Scientist: What surface of the target does this antibody Fv cover?

Colleague: Mostly loops and short strands, plus the edge of a helix, on a phenylalanyl tRNA synthetase beta chain core domain-containing protein from a Euryarchaeota archaeon. All structures and binding effects here are computed, not measured.

Scientist: The target sequence is: MIEARNVRHIAAAAMHHKAAFTEAKSLVLSLLRDVGRAGDVAPVEDGNFIPGRAASVMVEGHEVGRFGEVHPRILEAYSLVQPVIAFELDVGPLRPSGN

The starting design is: VH: DVQLQESGPSLVKPSQTLSLTCSVTGDSISRNYWSWIRKFPGNRLEYMGFVGSEENEGYNPSLKSRISITRDTSKNQYYLDLNSVTTEDTATYYCANVARGYWGQGTLVTVSA VL: DIVLTQSPATLSVTPGNSVSLSCRASQSISKYLHWYQQKSHESPRLLIKYATELQSGIPSRFSGSGSGTDFTLSINSVETEDFGMYFCQQLYRSPHTFGGGTKLEIK

Computed backbone of the complex, before any changes:
């Protein structure tokens, strides 16, 4: 039996000439800190990002999202000439379960 | 052709820091994930960690208090520093891009008084 | 850490025969498994990436199968240059751990 579920994510992107991995990491870690969590980065296999300039973010052994520098082929598809960083996080695992 | 070459000391005394260099030719280390792996006597392989772009690095938890992996894109090199070594750190050390299957030749490092 | 268990530890085979090597993961790793060959005094050589994709330059007698937790490397008609150690590595979650290896030796 196959089930489908709606899962909420939070995502953002920024474009400017100095957009880089460290900015995306700072934003993601700041978001985790705001909800009382800490995360580690790990390598990610994802064609939306530049290899080595992206990471998956792990919280308590689970991947909760990905972030990094968007691949040039995507930038070219949208006629963009400046670097873009992006992230996407699954907010379900990050929400407090109690009050 | 992508080539990786390890360099550094073959003998290190206990409690010292083991420092190795990986020189990469045929590709830029500004892209991809670049790793260190070691092989112990008895053929056990251990993934030590990786470095990608600035501030994009991660380490095997068993080594996290002692290991640092860094890079210098101007020299196209990346580095391993392993602090406070013991005889149990004796191994052949490899630099590698594991996703692409590129490995250096390996360098044997012996930790002995 | 994700544990990879390789079996058998040693496999003896006469050249010309076919063999299969097993790698089992302690949890699902989808297709994120590489197979390596390592001969004495050499670096590991990537044979199969992502469970089934033959690496460029590797003979077609090598093949990989499996997903999830159970993976197999098959060597059809083993040749004398195939003897050595074989390792699996998972790339699903850091640290990207290795199996303990299977030694393929001449019978």
């Amino acid at each position: 039996m196959i089930e489908a579920r709606n899962v909420r994510h939070i995502a953002a992107a920024a474009m400017h000439h100095k957009a880089a991995f460290t900015e995306a990491k700072s934003l993601v870690l700041s978001l985790l800190r705001d909800v009382g969590r800490a995360g580690d980065v790990a390598p990610v296999e994802d064609g939306n990002f530049i290899p080595g300039r992206a990471a998956s973010v792990m919280v308590e052994g689970h991947e909760v999202g990905r972030f990094g520098e968007v691949h040039p082929r995507i930038l070219e598809a949208y006629s963009l000439v400046q670097p873009v960083i992006a992230f996407e996080l699954d907010v379900g695992p990050l929400r407090p379960s109690g009050n | 052709d992508v080539q990786l070459q390890e360099s550094g000391p073959s003998l290190v005394k206990p409690s010292q820091t083991l420092s190795l260099t990986c020189s990469v030719t045929g590709d830029s280390i500004s892209r991809n994930y670049w790793s260190w792996i070691r092989k112990f006597p008895g053929n056990r392989l251990e993934y030590m960690g990786f470095v990608g772009s600035e501030e994009n690095e991660g380490y095997n938890p068993s080594l996290k208090s002692r290991i640092s992996i860094t890079r210098d894109t101007s020299k196209n090199q990346y580095y391993l520093d392993l602090n406070s070594v013991t005889t149990e750190d004796t191994a052949t050390y490899y630099c590698a891009n594991v996703a692409r299957g590129y490995w250096g030749q390996g360098t044997l490092v012996t930790v002995s008084a | 850490d994700i544990v990879l268990t390789q079996s058998p530890a040693t496999l003896s085979v006469t050249p010309g025969n076919s063999v299969s090597l097993s790698c089992r993961a302690s949890q699902s790793i989808s297709k994120y498994l590489h197979w390596y060959q390592q001969k004495s005094h050499e670096s590991p050589r990537l044979l199969i990436k992502y469970a089934t994709e033959l690496q460029s330059g590797i003979p077609s007698r090598f093949s990989g199968s499996g997903s999830g937790t159970d993976f197999t490397l098959s060597i059809n008609s083993v040749e004398t240059e195939d003897f050595g150690m074989y390792f699996c590595q998972q790339l699903y979650r850091s640290p990207h751990t290795f199996g303990g290896g299977t030694k393929l030796e001449i019978k």

Numbering runs sequentially along each chain. What happens with tyrosine in place of heavy Asn32 and alanine in place of heavy Ser53?

Colleague: Heavy Asn32 shares a backbone hydrogen bond with target Pro51. Heavy Ser53 bonds to target Gly52 through both backbone and hydroxyl, and rests against target Arg53. The mutant is predicted to impair binding. It has no reliable pose, and although alanine lacks the hydroxyl, either swap could be responsible.

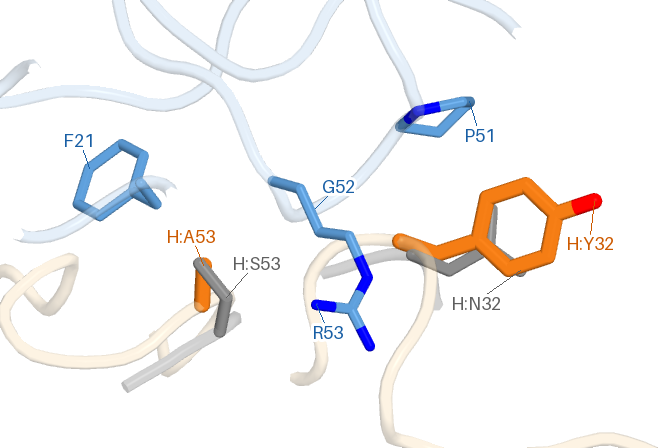
Tyrosine in place of heavy Asn32 and alanine in place of heavy Ser53 are overlaid on the earlier pose, with old side chains gray, new ones orange, and target Phe21, Pro51, Gly52 and Arg53 blue. In every panel, a dashed line is a polar contact in that particular model; the text goes by what most predictions agree on, which may be fewer bonds.

Scientist: And isoleucine in place of light His96?

Colleague: The histidine lies against target Pro43. Predicted affinity falls. The new contacts are uncertain, but a branched side chain may fit the proline less well than histidine's compact ring.

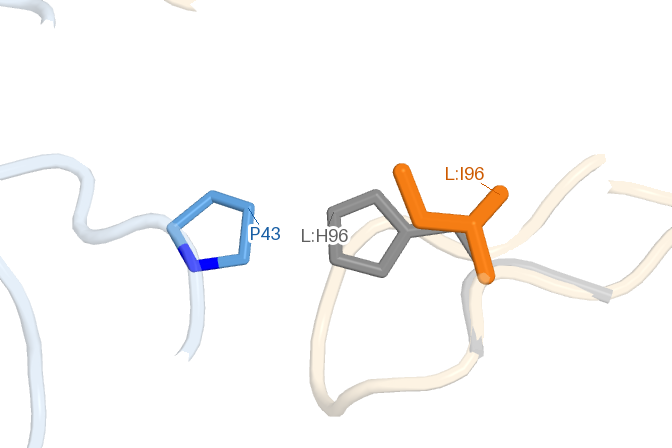
Isoleucine in place of light His96 is overlaid near target Pro43.

Scientist: What about leucine in place of heavy Ser53, with phenylalanine in place of light Tyr50?

Colleague: The serine bonds to target Gly52, while the tyrosine only grazes target Glu45. The pair is predicted to be damaging, and no dependable pose emerges. Both mutants lacking that serine fare worse, suggesting its hydroxyl matters, though neither isolates it.

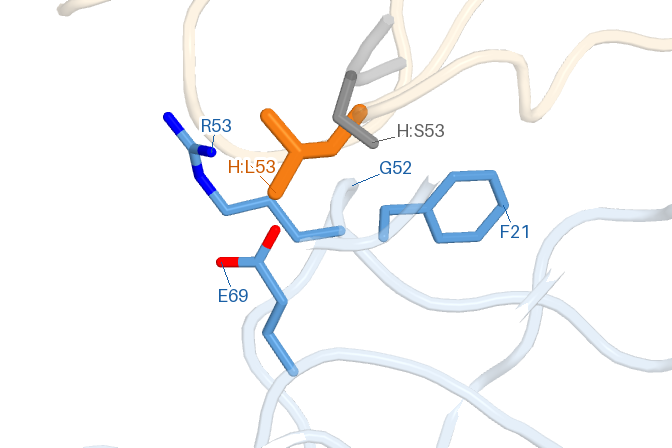
Leucine in place of heavy Ser53 is overlaid near target Gly52 and Arg53.

Scientist: Suppose phenylalanine in place of light Tyr50 comes with threonine in place of heavy Ala99?

Colleague: Both original residues just brush target Glu45. This is predicted to impair binding. The mutant cannot be placed reliably, and such faint contacts don't explain the loss.

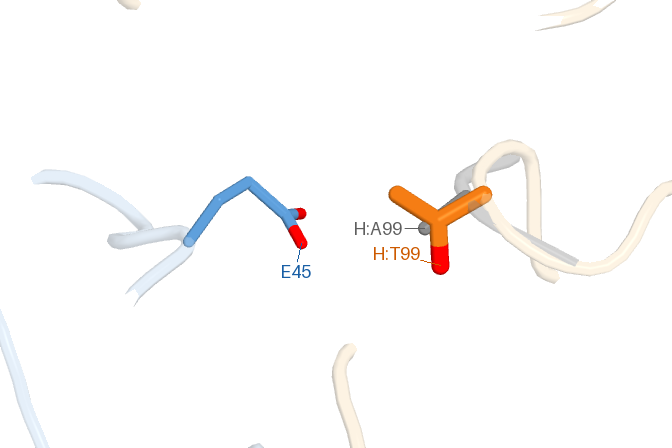
Threonine in place of heavy Ala99 is overlaid near target Glu45.

Scientist: How does tyrosine in place of light His96 fare?

Colleague: This again replaces the ring against target Pro43, and predicted affinity falls. The pose is unresolved. Since isoleucine also loses, I infer that histidine's size or polarity suits this spot.

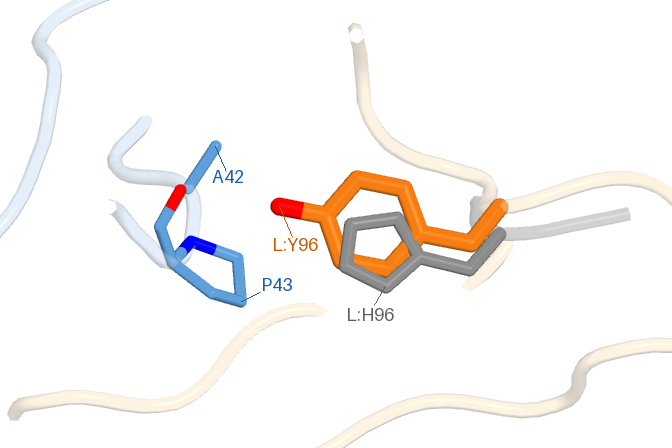
Tyrosine in place of light His96 appears with target Ala42 and Pro43.

Scientist: And serine in place of heavy Asn56?

Colleague: The asparagine sits against target Phe21 and hydrogen-bonds to the backbone of target Gly52 and Ala54. The swap is predicted to be tolerated, without gain, so the starting sequence remains the working design. The antibody shifts, leaving the serine skimming target Asp90 and Pro93. Heavy Arg100 gains a salt bridge to target Glu60, and light Tyr32 a hydrogen bond to target Asp40, which may compensate.

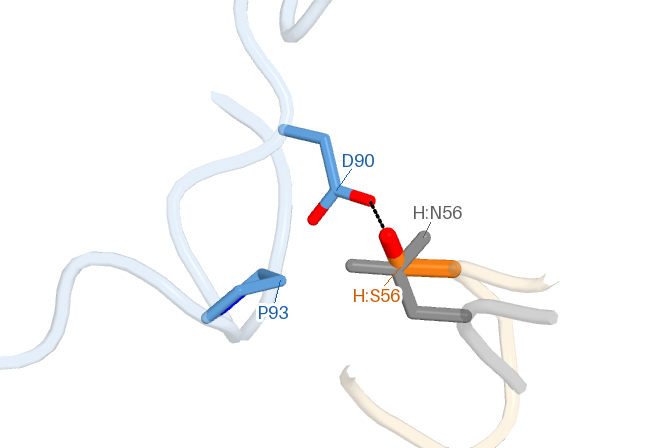
Serine in place of heavy Asn56 appears near target Asp90 and Pro93, with the old binder overlaid on the new pose.

Scientist: What does asparagine in place of heavy Arg31 do?

Colleague: The arginine, in the first heavy loop, hardly reaches target Pro51. Predicted affinity rises sharply, and this becomes the working design. The pose shifts, and the asparagine settles against target Ile50. A shorter, neutral side chain may fit better and avoid repulsion from target Arg53.

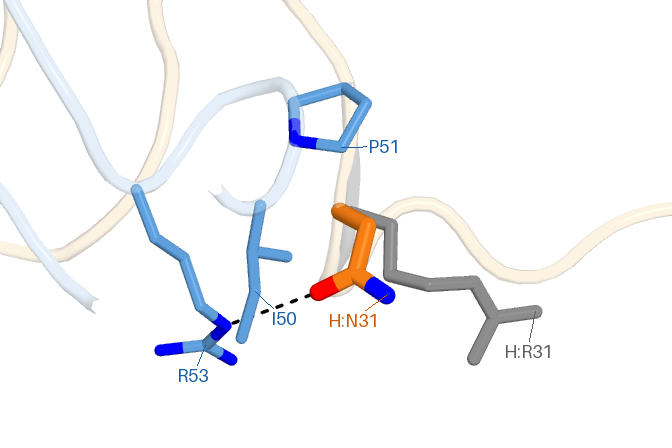
Asparagine in place of heavy Arg31 appears with target Ile50, Pro51 and Arg53.

Scientist: On that background, what about tyrosine in place of heavy Asn32 alone?

Colleague: The asparagine still has its backbone bond to target Pro51. The swap is predicted to be severely damaging. No trustworthy pose results; perhaps the large ring disturbs how this loop meets the target.

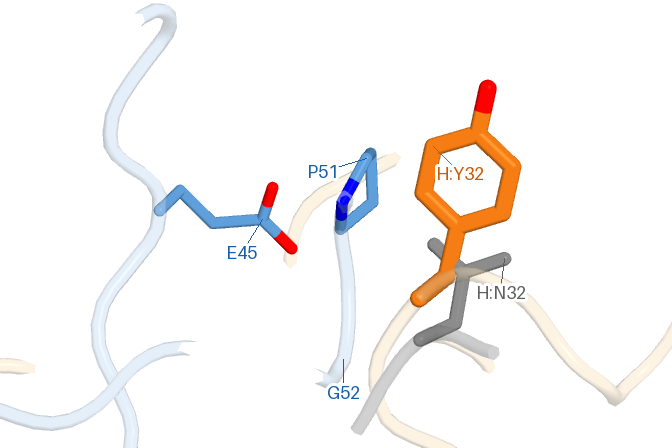
Tyrosine in place of heavy Asn32 appears with target Glu45, Pro51 and Gly52.

Scientist: And histidine in place of heavy Tyr33, plus glutamate in place of light Tyr50?

Colleague: Heavy Tyr33 lies against target Pro43 and Gly52 and bonds to the backbone of target Val44 and Ala54. Light Tyr50 now hydrogen-bonds to target Glu45. Predicted affinity falls steeply, with no clear pose. Histidine probably cannot reach those backbone groups, and glutamate may repel target Glu45, but the effects can't be separated.

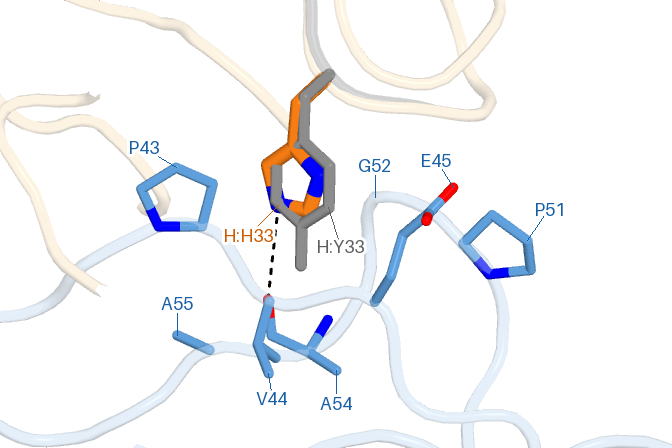
Histidine in place of heavy Tyr33 appears with target Pro43, Val44, Gly52 and Ala54.

Scientist: What of glycine in place of heavy Glu55 and proline in place of heavy Glu57?

Colleague: Heavy Glu55 meets the helix, touching target Thr22 and bonding through its backbone to target Lys25. Heavy Glu57 grazes target Val41. The mutant is predicted to impair binding greatly. Its contacts are uncertain, but flexible glycine or rigid proline could each reshape the second heavy loop.

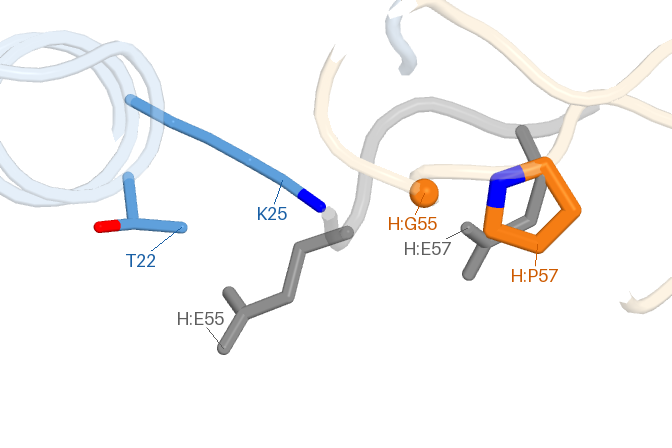
Glycine in place of heavy Glu55 and proline in place of heavy Glu57 are overlaid near target Thr22 and Lys25.

Scientist: How about arginine in place of light Tyr32 and leucine in place of light Ser94?

Colleague: The tyrosine rests on target Glu45, and the serine lightly touches target Ala42 and Pro43. The pair is predicted to improve binding, and both swaps join the working design. The arginine forms a salt bridge with target Glu63, though it also nears the positive target Arg66. The leucine nestles against target Ala42, while light Arg93 loses contact with target Met58. The charge pairing, the added nonpolar contact or both could explain the gain.

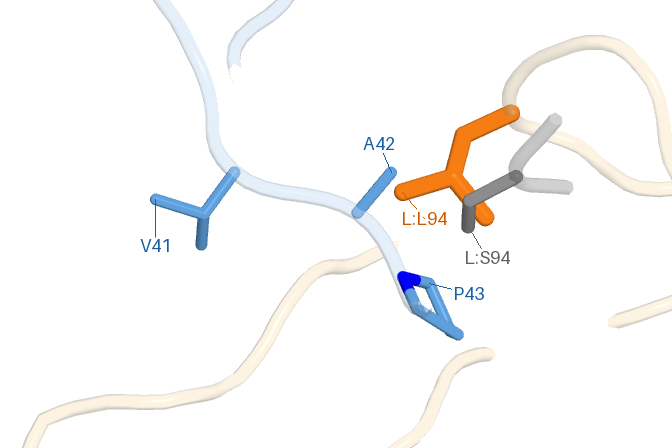
Leucine in place of light Ser94 appears with target Val41, Ala42 and Pro43.

Scientist: With that light chain, what does tyrosine in place of heavy Asn32 do?

Colleague: The asparagine's contact is still the backbone bond to target Pro51. Predicted affinity falls a long way. The tyrosine keeps that bond and even leans on the proline, but heavy Ser30 loses its backbone bond to target Arg53, and light Arg32 leaves target Glu63 and Arg66. Accommodating the ring seems to cost contacts elsewhere.

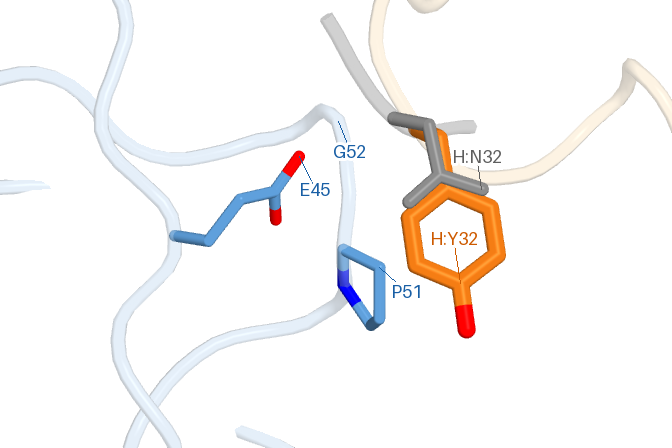
Tyrosine in place of heavy Asn32 is drawn beside target Glu45, Pro51 and Gly52.

Scientist: And histidine in place of light Tyr50?

Colleague: In the current working design, the tyrosine lies against target Glu45. Predicted affinity is about unchanged, so tyrosine stays. Histidine hydrogen-bonds to the same glutamate, apparently an even trade.

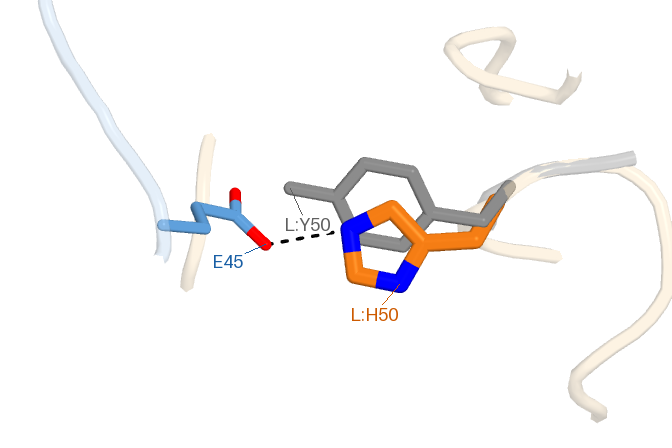
Histidine in place of light Tyr50 appears with target Glu45.

Scientist: What about lysine in place of both heavy Asn32 and heavy Glu57?

Colleague: The asparagine bonds to target Pro51, and the glutamate skims target Val41. This mutant is predicted to be highly damaging. Heavy Lys32 loses the bond and only brushes target Pro51 and Gly52, and heavy Ser30 lets go of target Arg53. Heavy Lys57 still skims the valine. That points toward heavy position 32, although the charge reversal may contribute.

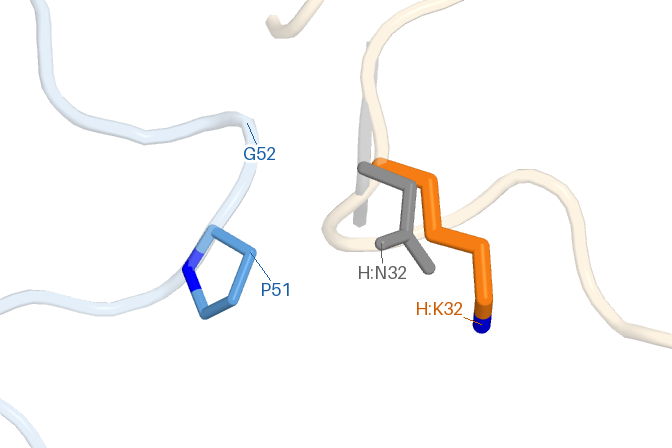
Lysine in place of heavy Asn32 appears with target Pro51 and Gly52.

Scientist: And arginine in place of heavy Asn56, with serine in place of light Arg93?

Colleague: The asparagine contacts target Phe21, Gly52 and Ala54, and light Arg93 rests against target Gly61. Predicted affinity falls sharply, without a reliable pose. Arginine may be too bulky where serine is tolerated in the starting design, or the light chain contact may be missed.

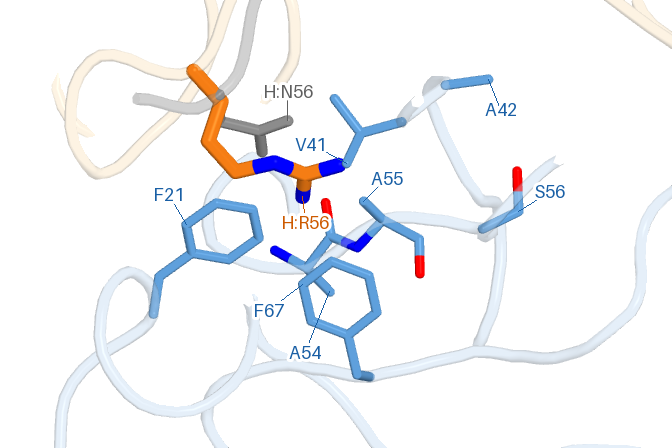
Arginine in place of heavy Asn56 is overlaid near target Phe21 and Ala54.

Scientist: What comes of phenylalanine in place of heavy Glu54 and aspartate in place of light Tyr50?

Colleague: The glutamate scarcely meets target Phe21 and Thr22, while the tyrosine lies on target Glu45. Together the swaps are predicted to impair binding severely. The pose is uncertain. Both mutants with an acid at light position 50 fare badly, consistent with repulsion from target Glu45, but each carries another swap.

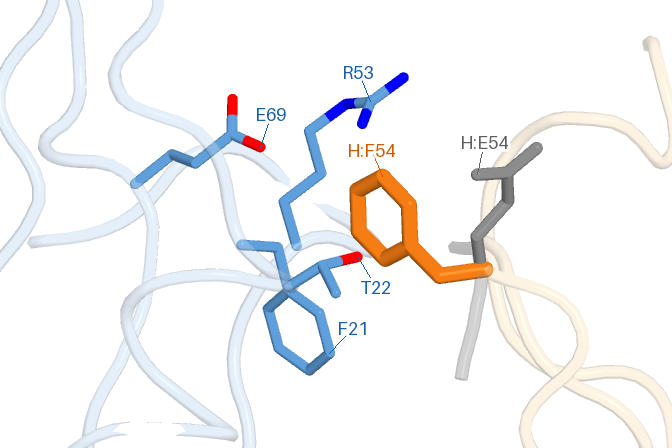
Phenylalanine in place of heavy Glu54 appears with target Phe21 and Thr22.

Scientist: How about serine in place of heavy Val98?

Colleague: This valine in the third heavy loop has no lasting target contact. The swap is predicted to be neutral and isn't kept. Serine makes no steady contact either, which probably explains it.

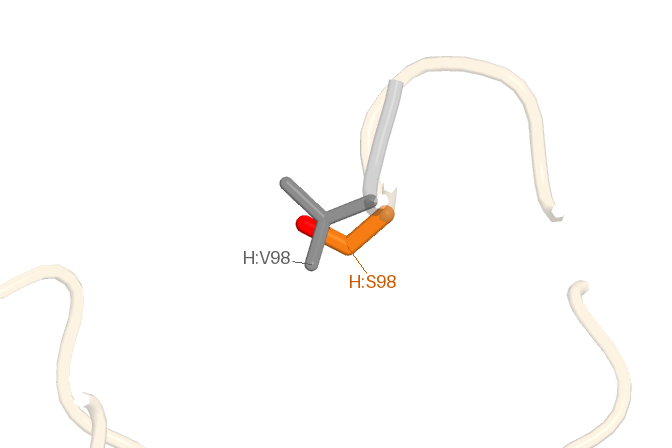
Serine in place of heavy Val98 appears with no target residue close enough to draw.

Scientist: And aspartate in place of heavy Asn32, with glycine in place of heavy Glu55?

Colleague: The asparagine bonds to target Pro51, and the glutamate meets target Thr22 and Lys25. The combination is predicted to be very damaging, leaving no dependable pose. Both original hydrogen bonds use the binder's backbone, so altered loop shape is a plausible cause, though neither swap is isolated.

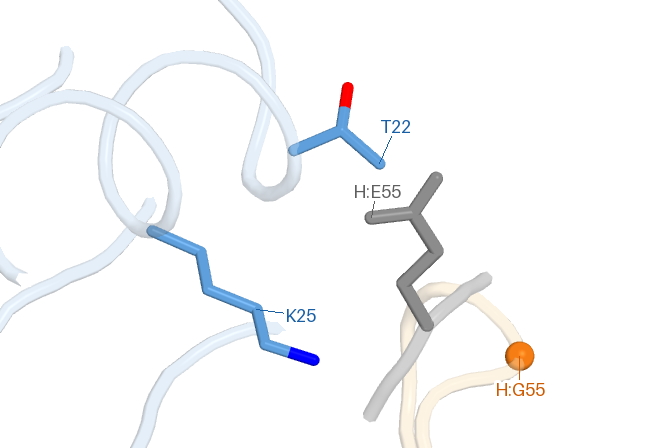
Glycine in place of heavy Glu55 is overlaid near target Thr22 and Lys25.

Scientist: Which design is best overall?

Colleague: The one with asparagine in place of heavy Arg31, arginine in place of light Tyr32 and leucine in place of light Ser94. Its predicted binding is far better than the starting design's, with moderate confidence in the modelled interface.

Its sequence is: VH: DVQLQESGPSLVKPSQTLSLTCSVTGDSISNNYWSWIRKFPGNRLEYMGFVGSEENEGYNPSLKSRISITRDTSKNQYYLDLNSVTTEDTATYYCANVARGYWGQGTLVTVSA VL: DIVLTQSPATLSVTPGNSVSLSCRASQSISKRLHWYQQKSHESPRLLIKYATELQSGIPSRFSGSGSGTDFTLSINSVETEDFGMYFCQQLYRLPHTFGGGTKLEIK

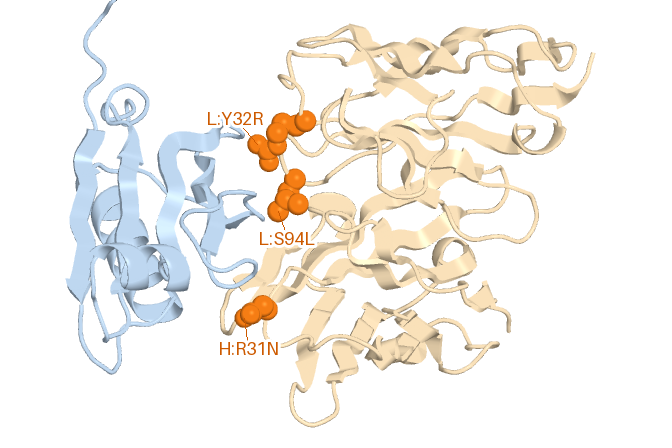
The whole final complex shows the target in pale blue and the binder in pale orange, with changed side chains as orange spheres.

Scientist: So what does this target want from a binder?

Colleague: The predictions favor heavy loops that hydrogen-bond to the target's exposed backbone from Pro51 to Ala54, using heavy Asn32, Tyr33, Ser53 and Asn56. They prefer asparagine to arginine at heavy position 31, where in the final model it touches target Ile50 and bonds to target Arg53. Heavy Glu55 holds the helix edge.

Target Ala42 and Pro43 form a nonpolar patch, covered by heavy Tyr33 and Phe50 and light Leu94 and His96. Light Arg32 supplies a positive partner for target Glu63, though its predicted benefit is seen only together with light Leu94. Beside target Glu45, light position 50 accepts tyrosine or histidine.

The predictions argue most clearly against tyrosine at heavy position 32, and against isoleucine or tyrosine at light position 96. Paired swaps suggest, less firmly, avoiding charges at heavy position 32, acids at light position 50, nonpolar replacements for heavy Ser53, and glycine at heavy position 55. A new contact appears to help only if the rest of the interface can accommodate it.